Q: The target is a CARD domain-containing protein from Mytilus: MLHTHQIQLQKNYMMFVHGVDCKTDIADHLYQSDVLSTDEKEEICNSALTELESNRILYHILFWKGEDAYTHLLEALKHGEYQDVATEMEKTELSDQEIQLCQIGKYNKV

The starting binder is a nanobody, numbered sequentially along its chain: DVQLQESGGGLVQAGGSLRLSCAASGSILNFVEVGWWRQAPGKEREFVARIEGFFLTELADSVKGRFTISIDSAENTLALQMNRLKPEDTAVYYCFAERALKYWGQGTQVTVSS

Co-folded model of the target and the binder:
């Protein structure tokens, strides 16, 4: 996940982990999109976990996925009837300082 | 299987400081919650501090203002900075981590003498 997307997800942590049920349509969509591995989907969808526990695990998995993961998460939320959540996440703005820190991290290797 | 190993315990005089560290066999950032618990002789294990979601910290009321919890991602460790230590802080301190399962370290002894 891009560092900017990580910040957007983190700013919406409470809404995401308390506001969705990721065990069905969201997990299936992310698996179909190759964001989740088979093992990760099985972990999230474990019937012994509460919705909150599954959402917290999904949050932590997604942080380290590829750059398309946030876009796929937003699409999964819209298909899963969580368009309100997706809209709030999409419009979450980064401060100029946060944007600058992401750019510095990108150029530190030059 | 996940392994947690504490270090930094020891003997200190009241008012002193100690820094505990916890190393994980996997990335510390893969846990949904990490934290510290402690157990004094003859007492039940009690909560000290935790971090959730990389940023949500909570400390027990008895340690607020004296203890600080942090993750060092570069060293892959969880830390507990303990300042202004009191004799009642004497305990074995356990590192805790959770994902689908709950994991505990073996503990490190902290002894605060008057």

How does it sit?

A: Every structure and binding outcome here comes from computation, not measurement. The nanobody lies against a mostly helical surface. In CDR1, the backbones of L29 and F31 hydrogen-bond to target H60, and V32 rests against target R56, I57 and H60. Binder E33 and E52 form salt bridges with target R56. In CDR2, F54 nestles among target Y59, H60, F63 and W64, while F55 and L56 cover target Y13. From CDR3, R99 pairs with target E43.

Q: Is the nanobody a worse binder after F31R/F54V?

A: Yes, it is predicted to bind far worse, with no reliable placement on the target. Valine probably cannot fill the aromatic patch that binder F54 occupies, though the new charge at 31 may also contribute. The starting design remains the parent sequence.

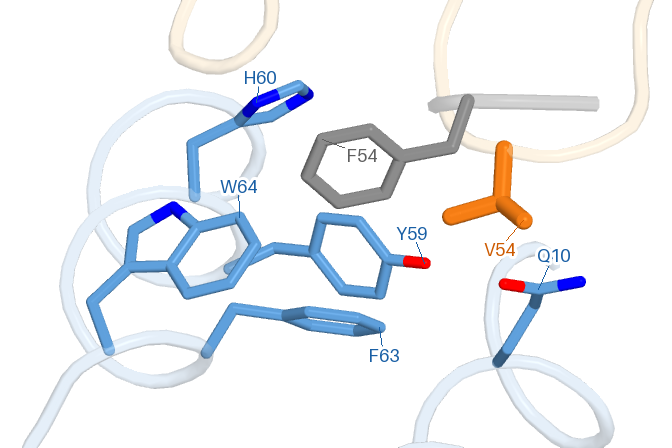
F54V is overlaid on the earlier pose beside target Q10, Y59, H60, F63 and W64, with the old side chain gray, the new one orange and the target blue. The close-ups each come from a single predicted structure, whose polar contacts are dashed; the text counts only contacts that most of the models share.

Q: Is F31L alone an improvement or a regression?

A: A predicted improvement, and it becomes the parent sequence. Both residues bond to target H60 through the backbone, so the contacts do not explain why the smaller, aliphatic leucine is preferred.

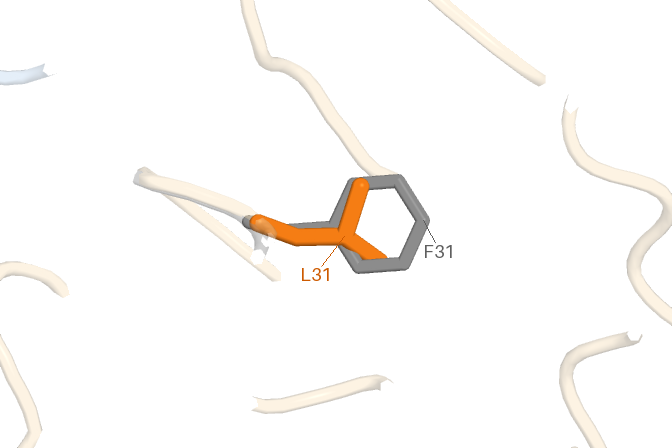
F31L is shown with no target residue close enough to draw.

Q: How does predicted affinity change with L31Y/K102E?

A: It falls sharply, so the parent sequence stays. Binder L31 has its backbone bond to target H60, and K102 in CDR3 has no stable contact. The variant has no dependable pose, leaving the effects of the larger ring and the charge reversal unresolved.

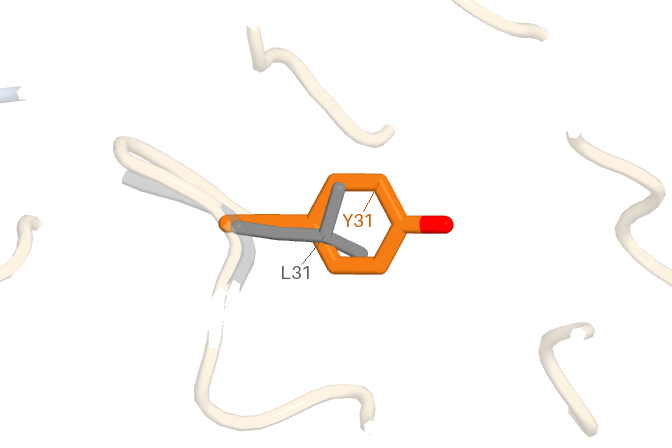
L31Y is overlaid on the earlier pose, with no target residue near enough to draw.

Q: Does L29E/F54Y make a worse binder than the parent sequence?

A: Yes, predicted binding is much weaker, and the pair is dropped. Binder E29 retains leucine's backbone bond to target H60 and its contact with W64. Binder Y54 stays in the aromatic patch and adds hydrogen bonds to target H60 and W64, but loses the parent's contact with target V110. The cost of stripping water from the new hydroxyl or carboxylate may outweigh those bonds.

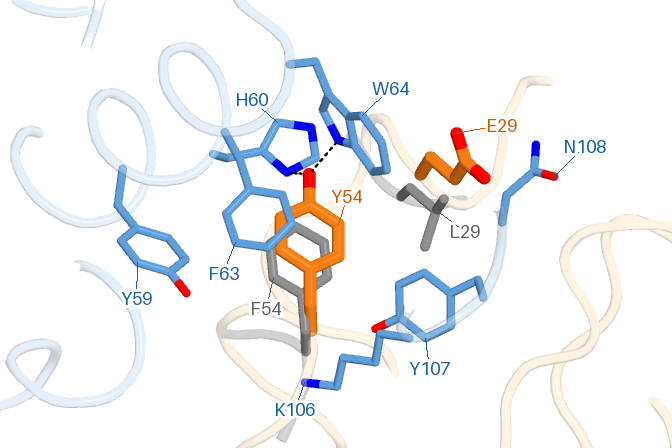
L29E and F54Y appear with target Y59, H60, F63, W64 and K106 to N108.

Q: Is L31T a step forward or back?

A: A large step back in predicted binding, so leucine stays. No convincing pose emerges. Threonine has the same backbone to offer target H60, so its short, polar, beta-branched side chain may instead be altering the shape of CDR1.

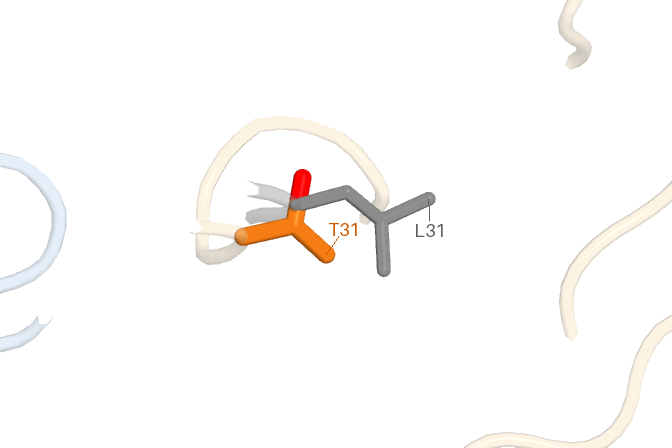
L31T is shown with no target residue within drawing range.

Q: Describe the change in predicted affinity from G53R/L56M.

A: It drops steeply, and neither substitution is kept. In the parent's CDR2, the G53 backbone bonds to target Y59, while L56 only grazes target Y13 and M14. The variant cannot be placed reliably. Arginine may be too long for the space beside glycine, but its effect is not separated from methionine's.

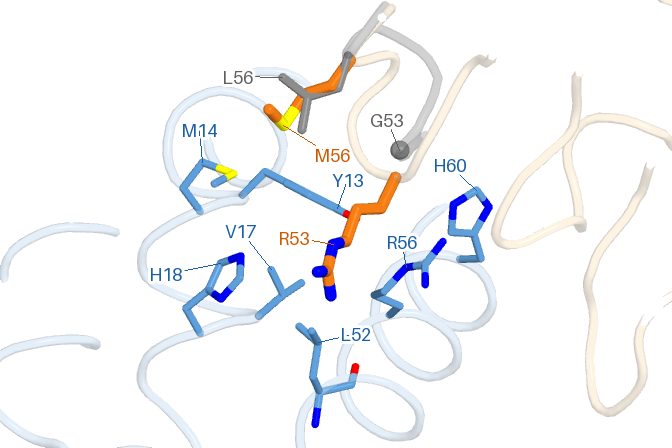
G53R and L56M are overlaid on the earlier pose near target Y13, M14, R56 and H60.

Q: Is binding worse after E33D/L56F?

A: Yes, it is computed to be far worse, and the parent sequence stands. The shorter D33 hardly reaches target R56, and the salt bridge is lost. Binder F56 settles against target Y13, but its neighbor F55 loses contact with that ring, so the added aromatic seems merely to trade one contact for another.

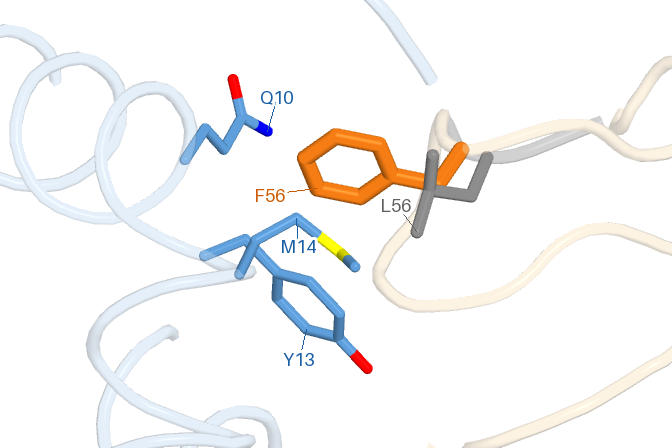
L56F appears with target Q10, Y13 and M14.

Q: Is the R99L design an improvement or a regression?

A: A large predicted regression, so arginine stays. Binder R99 forms a salt bridge with target E43 and lies against target I57, whereas the leucine design finds no trustworthy pose. Leucine offers a hydrophobic surface but lacks the charge and reach that probably anchor CDR3.

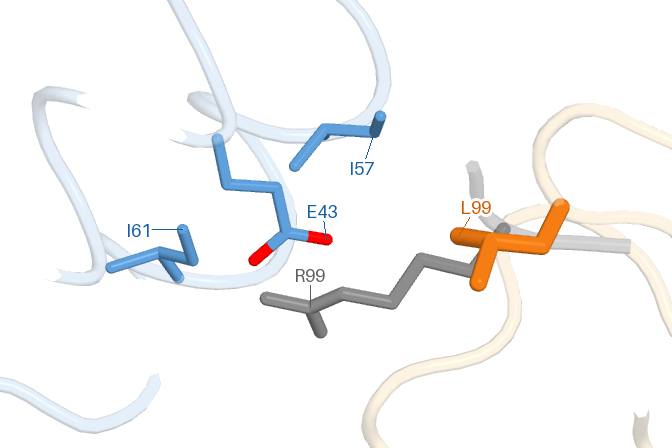
R99L appears with target E43, I57 and I61.

Q: What happens to predicted affinity with V32T/G53R?

A: It falls a long way, and the design is set aside. Its pose is uncertain. Threonine brings a hydroxyl to where valine fits against target R56, I57 and H60, and arginine again replaces the glycine bonded to target Y59. Both designs carrying R53 fare badly, which suggests crowding without isolating it.

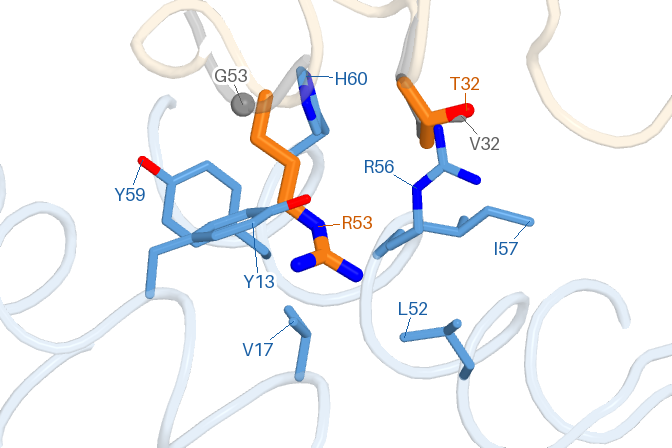
V32T and G53R are overlaid on the earlier pose near target Y13, R56, I57, Y59 and H60.

Q: Does E33I/F54W leave the binder worse off?

A: No, it is predicted to bind better and becomes the parent sequence. Binder W54 meets the same target residues as phenylalanine: Y59, H60, F63, W64 and V110. Binder I33 gives up the salt bridge and only brushes target R56, and binder G53 loses its bond to target Y59. The broader indole may cover the patch well enough to compensate, but either substitution could supply the gain.

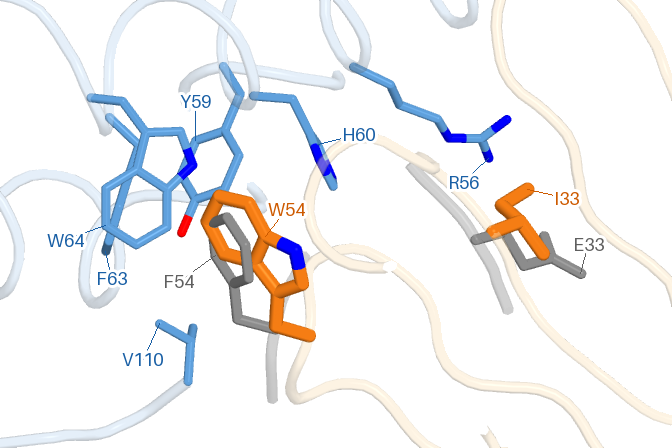
E33I and F54W appear with target R56, Y59, H60, F63, W64 and V110.

Q: On this parent sequence, is L31Y a gain or a loss?

A: A predicted loss, so leucine is retained. Either residue makes only glancing contact with target H60, and binder I33 actually fits more closely against target R56 in the variant. The contacts do not account for the decline.

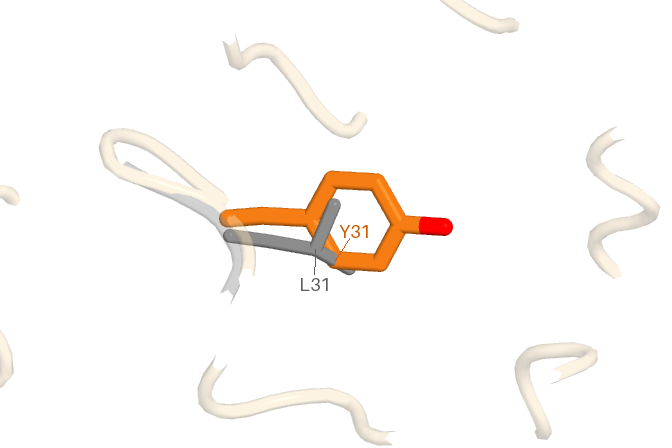
L31Y is shown with no target residue close enough to include.

Q: How does predicted affinity respond to G53N/A100S?

A: It rises greatly, and both substitutions pass into the parent sequence. Where glycine only skims the surface, N53 hydrogen-bonds to target Y13, H60 and the backbone of R56, and rests against target Y13 and Y59. Binder I33 also closes onto target R56. In CDR3, S100 stays as marginal as alanine beside target E43, L49 and I57. The contacts suggest that a compact amide, both donor and acceptor, suits position 53, though a contribution from serine cannot be excluded.

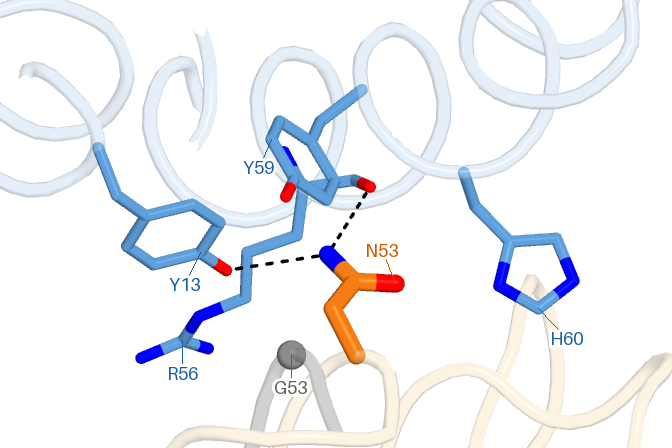
G53N appears with target Y13, R56, Y59 and H60.

Q: Is the binder worse after L29R?

A: No, it is expected to bind about the same, and the parent sequence is unchanged. The backbone bond to target H60 survives, while binder positions 29 and 54 both lose contact with target V110. That loop contact appears dispensable here.

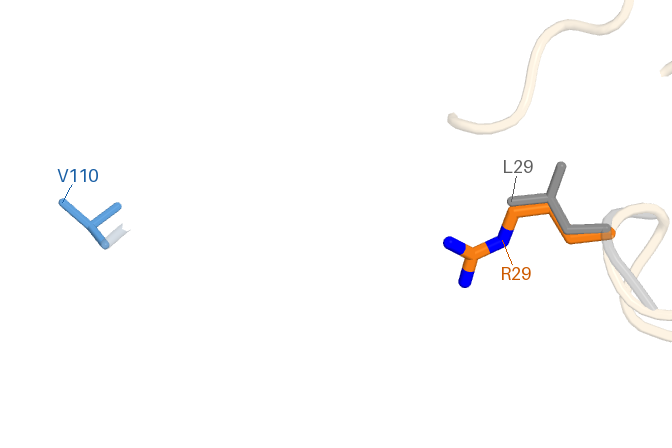
L29R appears with target V110.

Q: Is L101R an improvement or a regression?

A: Neither; it performs on par in the predictions and is not carried forward. Neither side chain at this CDR3 position holds a lasting target contact, which probably explains the tolerance for charge.

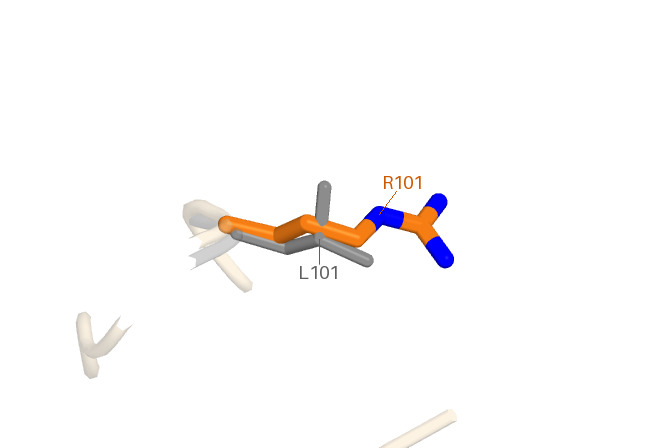
L101R is shown with no target residue near enough to draw.

Q: Describe the change in predicted affinity from W54Y/F55V.

A: It falls heavily, so the parent sequence stays. Binder Y54 gains hydrogen bonds to target H60 and W64 but loses target F63. Binder V55 keeps target Q10 and Y13 and adds Y59, while binder R99 slips off target I57. Tyrosine's extra bonds again accompany a poorer result, hinting that nonpolar coverage matters more at 54, although both tyrosine designs carry a second substitution.

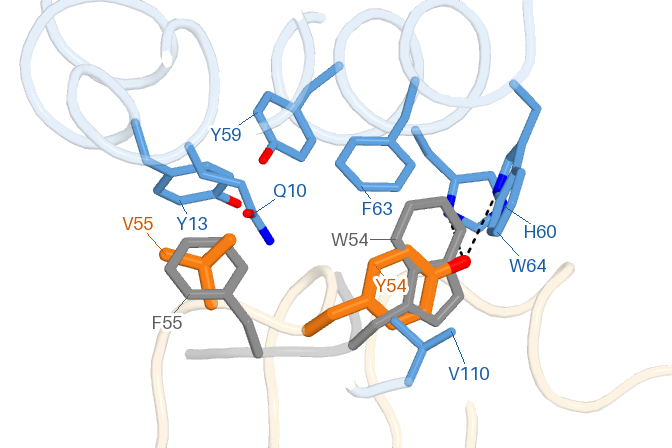
W54Y and F55V appear with target Q10, Y13, Y59, H60, F63, W64 and V110.

Q: Does L31Q/N53A bind worse than the parent sequence?

A: Yes, it is predicted to bind worse and is not kept. Binder Q31, like leucine, scarcely meets target H60. Binder A53 still lies against target Y13 and Y59 but loses asparagine's hydrogen bonds. That is a plausible cause, though replacing L31 is costly in other designs too.

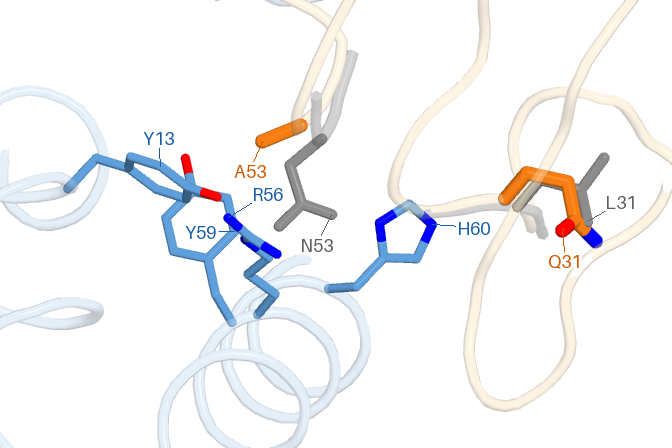
L31Q and N53A appear with target Y13, R56, Y59 and H60.

Q: Which design comes out best overall?

A: The one carrying F31L/E33I/G53N/F54W/A100S. Its interface is confidently modelled, and it is predicted to bind far better than the start.

Its sequence is: DVQLQESGGGLVQAGGSLRLSCAASGSILNLVIVGWWRQAPGKEREFVARIENWFLTELADSVKGRFTISIDSAENTLALQMNRLKPEDTAVYYCFAERSLKYWGQGTQVTVSS

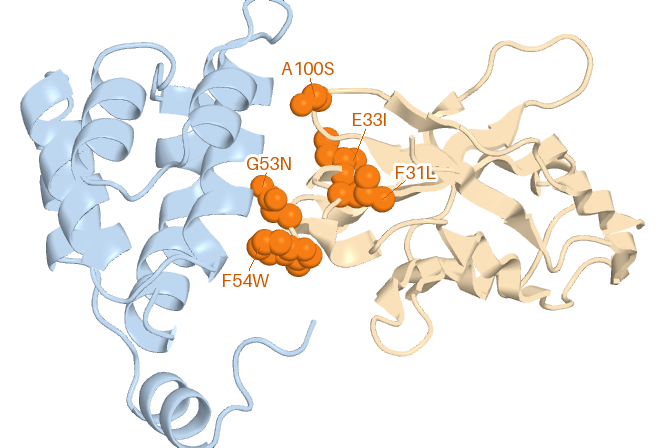
The whole final complex shows the target in pale blue and the binder in pale orange, with side chains that differ from the start as orange spheres.

Q: What does this target want from a binder?

A: The predictions favor a CDR2 with a broad aromatic at 54 against target H60, F63 and W64, and a compact hydrogen-bonding side chain at 53 among target Y13, R56 and H60. Both arrive with partner substitutions, so their individual worth is inferred. The favored design also keeps binder E52 paired with target R56, binder F55 on target Y13, and hydrophobic residues at 32 and 33 along target R56. Single substitutions support leucine at 31 and arginine at 99, the latter reaching target E43, while 29 and 101 tolerate arginine.

The predictions disfavor threonine or tyrosine at 31 and leucine at 99. On the weaker evidence of paired substitutions, they also disfavor arginine at 53 and valine or tyrosine at 54, even when tyrosine adds hydrogen bonds.